Client: The target is a DUF4325 domain-containing protein from Fodinibius.

Target sequence: MSIFDKHINLRKEFDVSALNNRATAKKLVKRITSSWVNTVVLDFSDIEFASRSFLDELNSHLPHIDKEVKKTNMNASVKEMDELVQQPKDQFDSTFTKTESELLTF

Starting nanobody: QVQLVESGGGLVQAGGSLRLSCAASGAISSLNIMTWFRQAPGKEREFVAAVATSSSRTTYLPSVKGRFTISRDNAKNTVYLQMSSLKPEDTAVYYCGGITSVNAGDISDVDYWGQGTQVTVSS

The predicted pose of the binder on its target:
Amino acid sequence: MSIFDKHINLRKEFDVSALNNRATAKKLVKRITSSWVNTVVLDFSDIEFASRSFLDELNSHLPHIDKEVKKTNMNASVKEMDELVQQPKDQFDSTFTKTESELLTF
Amino acid sequence: QVQLVESGGGLVQAGGSLRLSCAASGAISSLNIMTWFRQAPGKEREFVAAVATSSSRTTYLPSVKGRFTISRDNAKNTVYLQMSSLKPEDTAVYYCGGITSVNAGDISDVDYWGQGTQVTVSS
């Protein structure tokens, strides 16, 4: 059992208030997976925006990481997008390909 | 500044035991975590064990848990790695690391390194 938790403040780690792209998410995943601790806390304090592409990339890796990863201090906009990207995607490929704007019109 | 000096490495047969020492000097009150890492030829330096300097809390690389014990002698400002049931795959240069942050979880958090001590485990 690890007695050390790692806190990663994303504002400080990346020196940004907006998490915009998959490359940033890949860097974050590498930071998480290179750690010797069993629990990593991602602190979203002062992050104003996280893009769909950032969150999709991050969340695609998390089930495969042999650590407990916690997300904390997400603002409402970031939390809503995080929940959206985690919805099931099975037969939805035609829907996503066709209709991001159509989903918004519903 | 902090200086770290490892000792106690050597050649040992598989199944044997060895105790490594890391003597710390200088501004040692700034250290919150002491660590051991190791590096085999052609491989990246990998975490072995850590101990918090203000408590007895420890953590270990899973493959050494139960065989290796990290400990600290507060009076001598020395950290030990007791190695038992040694295997050829434990062969490496072992490095002592000092960390000033309490929020540490990977190699990039290590502020001070020793020069290393060779451990060779023969079959």
């Amino acid at each position: 059992m690890s007695i050390f938790d790692k806190h990663i403040n994303l504002r400080k780690e990346f020196d940004v208030s907006a998490l915009n792209n998959r490359a940033t998410a890949k860097k974050l995943v590498k930071r998480i997976t290179s750690s010797w601790v069993n629990t990593v806390v991602l602190d979203f304090s002062d992050i104003e925006f996280a893009s769909r592409s950032f969150l999709d990339e991050l969340n695609s890796h998390l089930p495969h990481i042999d650590k407990e990863v916690k997300k904390t201090n997400m603002n409402a906009s970031v939390k809503e997008m995080d929940e959206l990207v985690q919805q099931p995607k099975d037969q939805f490929d035609s829907t996503f390909t066709k209709t991001e704007s159509e989903l918004l019109t519903f | 500044q902090v200086q770290l000096v490892e000792s106690g490495g050597g050649l040992v047969q598989a199944g044997g035991s060895l105790r490594l020492s890391c003597a710390a000097s200088g501004a040692i009150s700034s250290l919150n975590i002491m660590t051991w890492f190791r590096q085999a030829p052609g491989k990246e330096r990998e975490f072995v064990a850590a101990v918090a300097t203000s408590s007895s809390r420890t953590t270990y690389l899973p493959s050494v848990k139960g065989r290796f014990t990290i400990s600290r002698d507060n009076a001598k400002n020395t950290v030990y790695l007791q190695m038992s049931s040694l295997k050829p795959e434990d062969t490496a240069v072992y490095y002592c690391g000092g960390i000033t942050s309490v929020n540490a979880g990977d190699i990039s958090d290590v502020d001070y390194w020793g020069q290393g001590t060779q451990v060779t485990v023969s079959s």

Consultant: Every structure and outcome here is predicted, and none is measured.

Client: What do I99L, G105M, I107V and S108T do?

Consultant: They rank far lower than the start, which stays as the template, the design each step builds on. In the binder's CDR3, Ile99 lies against target Trp36, and Gly105 hydrogen-bonds through its backbone to target Ser35 and Trp36. Binder Ile107 and Ser108 only graze the target. The variant cannot be placed reliably, and no single substitution can be blamed.

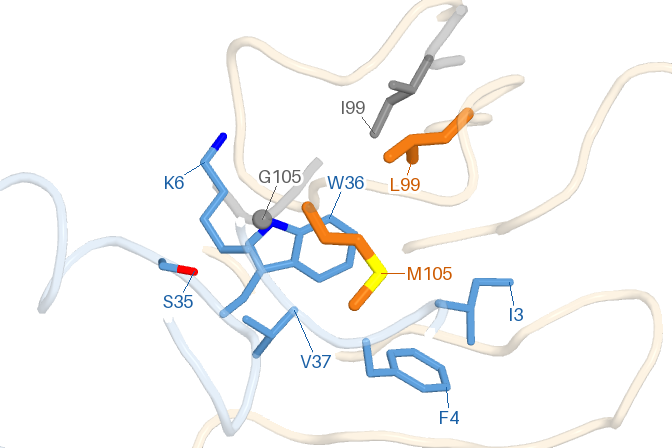
G105M and I99L near target Phe4, Ser35 and Trp36, with old side chains gray, new ones orange and target residues blue. Here and below, any dashes link polar atoms that lie close in one sampled model; the text follows the consensus of the predictions, so the two can differ.

Client: And A104Y alone?

Consultant: Predicted binding is sharply reduced. Ala104 in CDR3 skims target Lys6, Trp36 and Val37, while tyrosine yields no dependable complex. This arrangement may lack room for a ring.

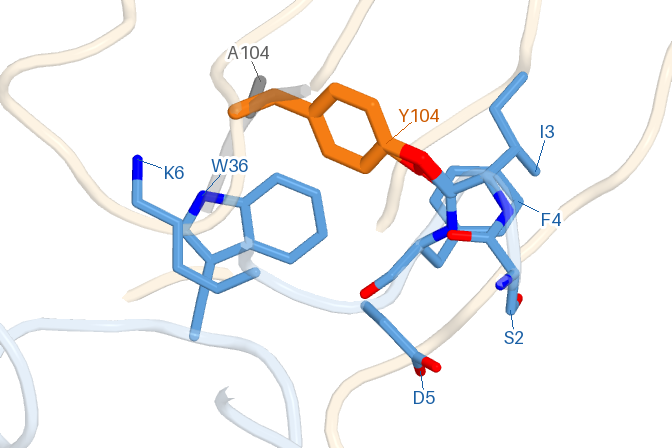
A104Y beside target Phe4, Lys6 and Trp36.

Client: What about A50P, R57L, I99L and D109H?

Consultant: That step ranks far worse. In the template, CDR2 Ala50 touches target Phe4, binder Arg57 brushes target Ile3 and Phe4, and binder Ile99 meets target Trp36. CDR3 Asp109 forms salt bridges with target Lys6 and Arg31. The variant's placement is uncertain; backbone strain from proline or the lost charge could contribute.

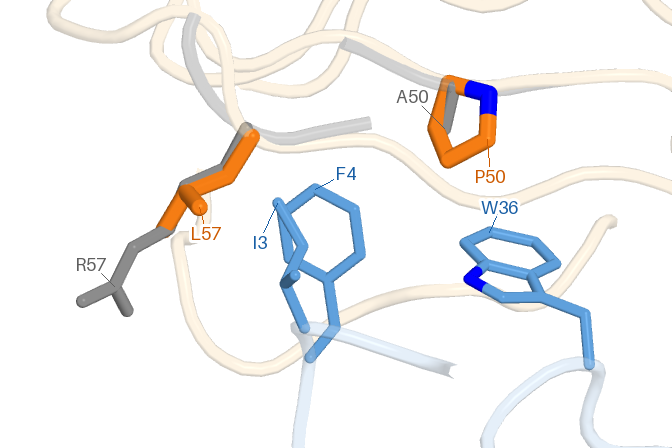
R57L and A50P laid onto the template's pose, near target Ile3, Phe4 and Trp36.

Client: How about I33L, R57S, G105L and V110I?

Consultant: Predicted binding is improved, and this becomes the template. Binder Leu105 keeps glycine's backbone bond to target Trp36 and adds side-chain contact with target Phe4, Lys6, Trp36 and Val37, though the bond to Ser35 goes. CDR1 Leu33 reaches Trp36 as well as Phe4, CDR3 Ile110 grazes Trp36, and binder Ser57 stays peripheral.

The nanobody also shifts. Its Ala50 gains Trp36, and its framework Tyr60 and Pro62 engage target Asn38, while its Ala52 leaves Phe4 and its Asn103 leaves target His7. Covering more hydrophobic surface plausibly helps, but the substitutions are not separated.

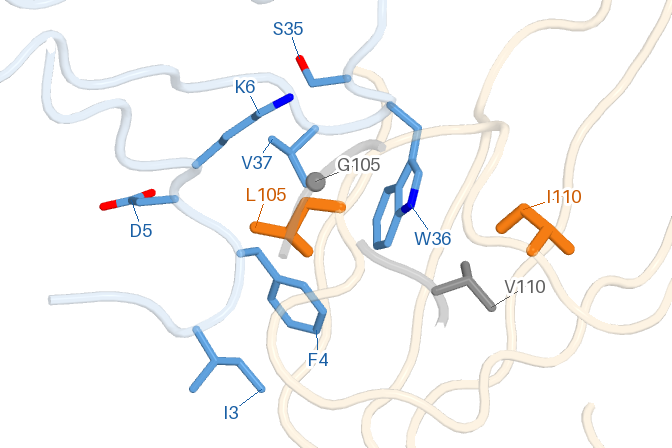
G105L and V110I with target Phe4, Lys6, Trp36 and Val37.

Client: What does A50R do?

Consultant: The modelled interface deteriorates severely. Binder Ala50 nestles against target Phe4 and Trp36, and arginine gives no credible complex. A long, charged side chain probably cannot fit beside those rings.

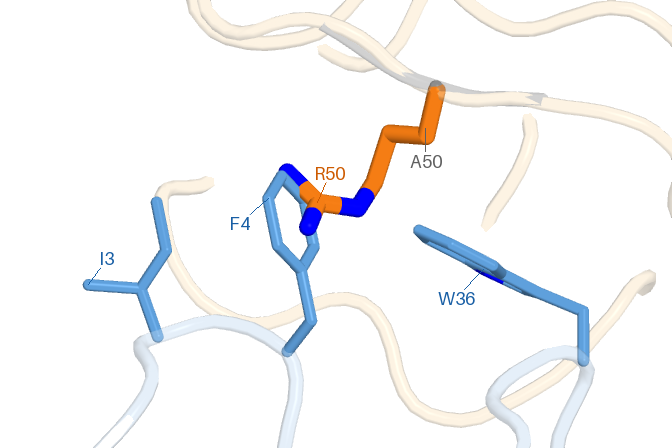
A50R laid onto the template's pose, by target Phe4 and Trp36.

Client: And L33I, V102I, L105G and I110V?

Consultant: They rank lower. Three restore starting residues: binder positions 33 and 110 lose touch with the target, and Gly105 offers only backbone bonds. CDR3 position 102 has no lasting contact either way. The nanobody shifts, regaining polar links to target Lys6 and His7 but losing target Asn38. Those links seem a poor exchange for the hydrophobic packing.

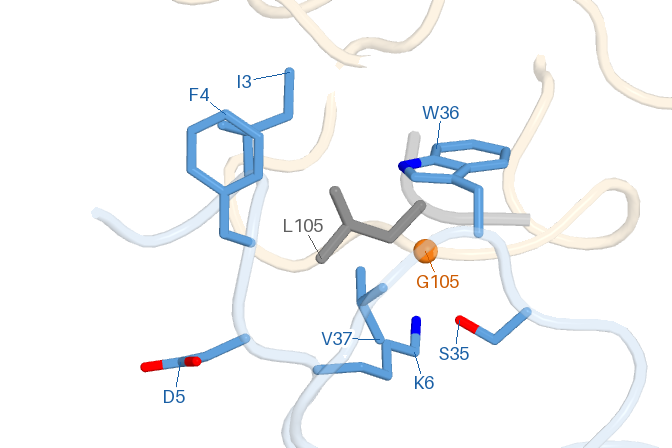
L105G near target Phe4, Lys6, Ser35 and Trp36.

Client: What happens with L105I?

Consultant: It ranks far worse. Binder Leu105 spans target Phe4, Lys6, Trp36 and Val37, whereas isoleucine leaves the binding mode unresolved. Both are hydrophobic, so shape is the likely cause: isoleucine branches closer to the backbone, which here must bond to Trp36.

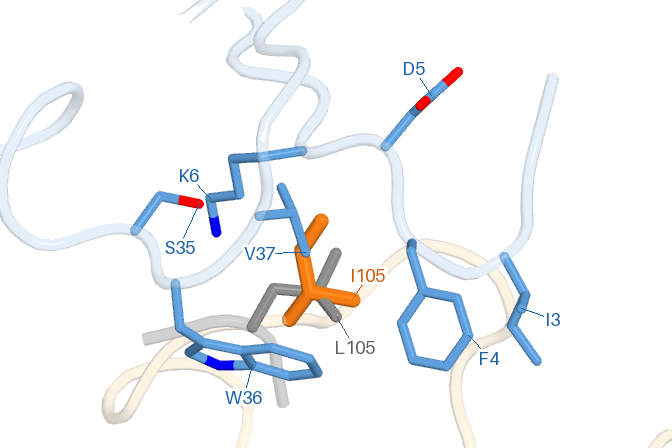
L105I among target Phe4, Lys6, Trp36 and Val37.

Client: How do S101G and N103D fare?

Consultant: The pair ranks higher and is carried into the template. Neither CDR3 position holds a persistent target contact before or after, so the contacts don't explain the gain.

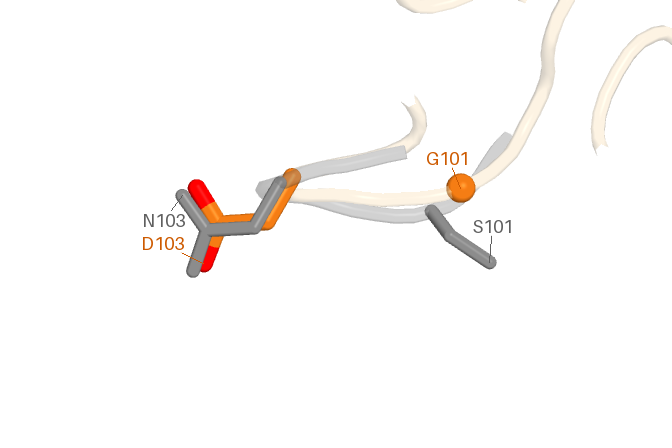
S101G and N103D, with no target residue close enough to draw.

Client: And L105I with D106E?

Consultant: Predicted binding is greatly reduced. In this template, binder Leu105 rests on target Lys6, Trp36 and Val37, and neighbouring Asp106 forms salt bridges with target Lys6 and Arg31. No trustworthy complex emerges. Since L105I was damaging alone, the effect of the longer acid is unclear.

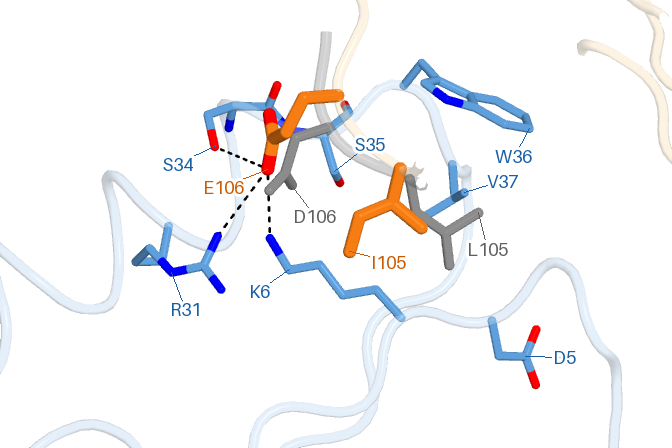
L105I and D106E near target Lys6, Arg31 and Trp36.

Client: What about L33F, A50P, T59E and I99S?

Consultant: This step ranks much lower. All four binder positions line the target's aromatic pair: Leu33 meets both rings, Ala50 and Ile99 meet Trp36, and CDR2 Thr59 meets Phe4. The variant has no settled placement. Bulk, proline, charge and polarity arrive together, so their effects cannot be untangled.

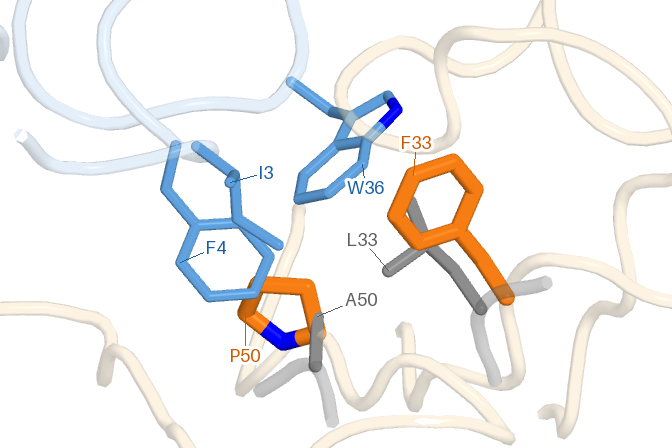
L33F and A50P laid onto the template's pose, beside target Phe4 and Trp36.

Client: What does L105E give?

Consultant: The modelled interface deteriorates badly. Binder Leu105 covers target Lys6, Trp36 and Val37, but glutamate produces no convincing fit. Even with a lysine nearby, burying a charge against this largely nonpolar patch is probably costly.

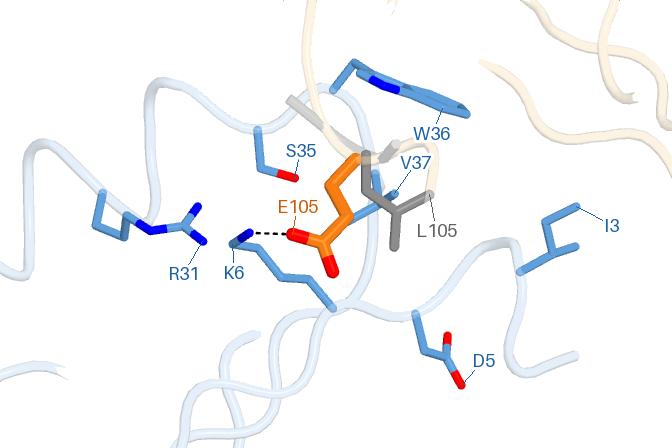
L105E with target Lys6, Arg31, Trp36 and Val37.

Client: And A104Y on the current template?

Consultant: Predicted binding is essentially unchanged, so the template keeps alanine. Tyrosine retains the backbone bond to target Trp36, leans on target Ile3 and hydrogen-bonds to its backbone. Binder Ser57 gains target Phe4 and binder Thr59 gains Trp36, but binder Ile99 and Leu105 lose their packing against Trp36, so gains and losses may cancel. The same substitution was very harmful at the start, which suggests that its effect depends on the surrounding loop and pose.

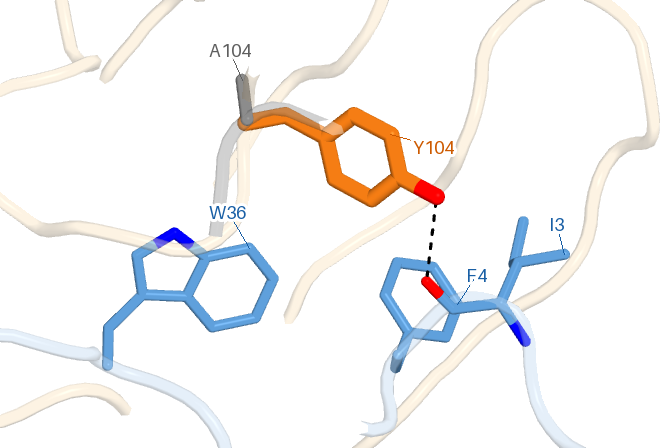
A104Y beside target Ile3, Phe4 and Trp36.

Client: What comes of I99A?

Consultant: It ranks better and joins the template. Binder position 99 gives up its contact with target Trp36, while binder Leu105 gains a further backbone hydrogen bond to that residue. The smaller side chain may let the loop settle more closely around the tryptophan.

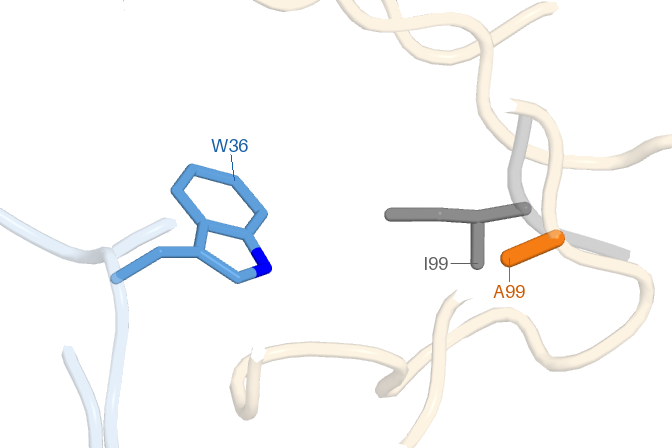
I99A next to target Trp36.

Client: And A104F?

Consultant: The modelled interface improves, and the template takes this substitution. Binder Phe104 keeps alanine's backbone bond to target Trp36 and adds a ring against target Phe4, which binder Ala52 and Leu105 also regain. Enclosing Phe4 is a plausible reason. Tyrosine was tried only with binder Ile99 present, so the difference cannot be pinned on its hydroxyl.

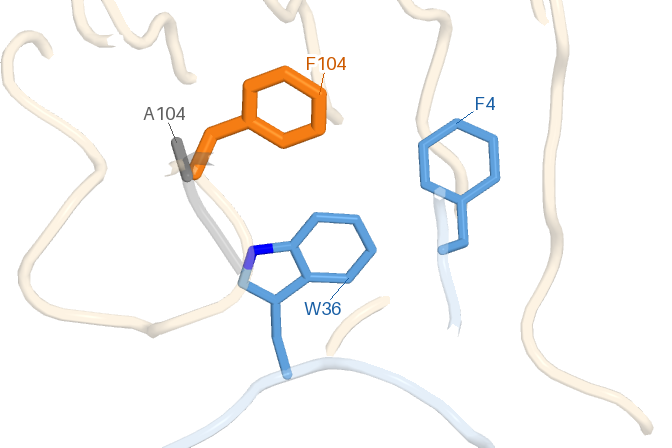
A104F with target Phe4 and Trp36.

Client: How do L33Y and A50D do?

Consultant: They rank far lower. Binder Leu33 and Ala50 both offer nonpolar surface to target Trp36, and the variant cannot be positioned with confidence. A bulkier ring, a buried acid or both could be responsible.

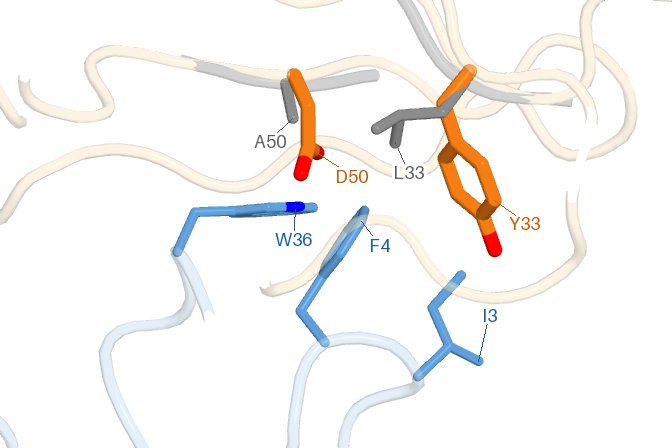
A50D and L33Y laid onto the template's pose, near target Phe4 and Trp36.

Client: What about L33Q, A52H, T58Q and D106E?

Consultant: Predicted binding is steeply reduced. In the template, binder Leu33 meets target Trp36, binder Ala52 lies against target Phe4 with Thr58 at the fringe, and binder Asp106 pairs with target Lys6 and Arg31. No reliable complex remains. Polar groups beside the rings may hurt, though no cause is isolated.

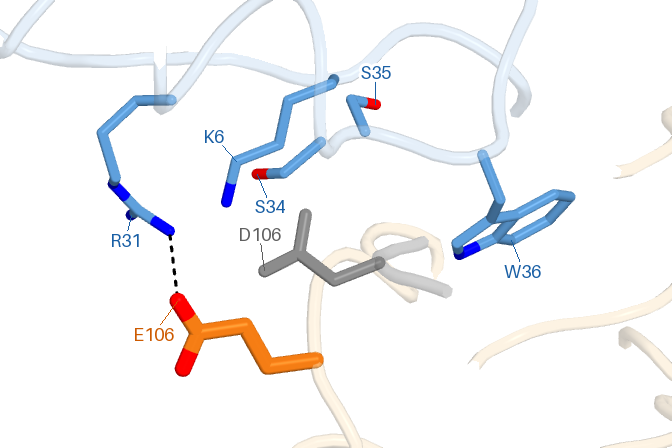
D106E near target Lys6 and Arg31.

Client: Which design is best overall?

Consultant: The template after A104F, which ranks far higher than the start and has a confidently predicted interface. It carries I33L, R57S, I99A, S101G, N103D, A104F, G105L and V110I.

Its sequence: QVQLVESGGGLVQAGGSLRLSCAASGAISSLNLMTWFRQAPGKEREFVAAVATSSSSTTYLPSVKGRFTISRDNAKNTVYLQMSSLKPEDTAVYYCGGATGVDFLDISDIDYWGQGTQVTVSS

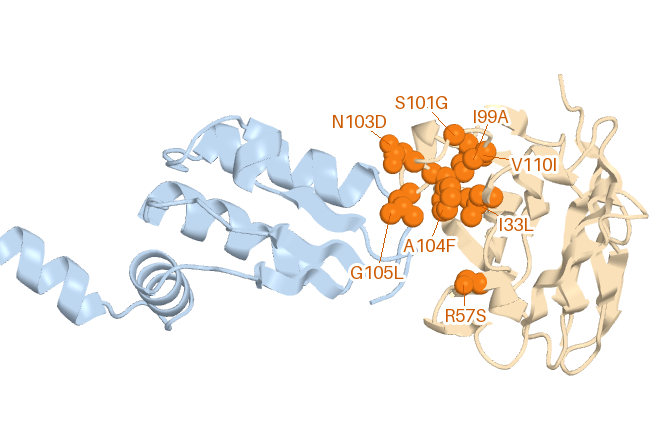
The whole final complex, with the target pale blue, the binder pale orange and side chains that differ from the start as orange spheres.

Client: So what does this target want from a binder?

Consultant: The predictions favor a largely nonpolar cradle for target Phe4 and Trp36. Binder Leu33, Phe37, Phe47, Ala50 and Ile107 surround Trp36, binder Ala52, Ser57 and Phe104 meet Phe4, and binder Thr59 and Leu105 reach both. The CDR3 backbone hydrogen-bonds to target Ser34 and Trp36, binder Asp106 supplies an acid for target Lys6 and Arg31, and framework Tyr60 and Pro62 hold target Asn38.

On the binder, they favor leucine at 105, alanine at 50 and 99, and phenylalanine at 104 once the other changes are in place. They disfavor isoleucine or glutamate at 105 and arginine at 50. Less certainly, because these appear only in combinations, they also argue against proline or aspartate at 50 and aromatic or polar residues at 33.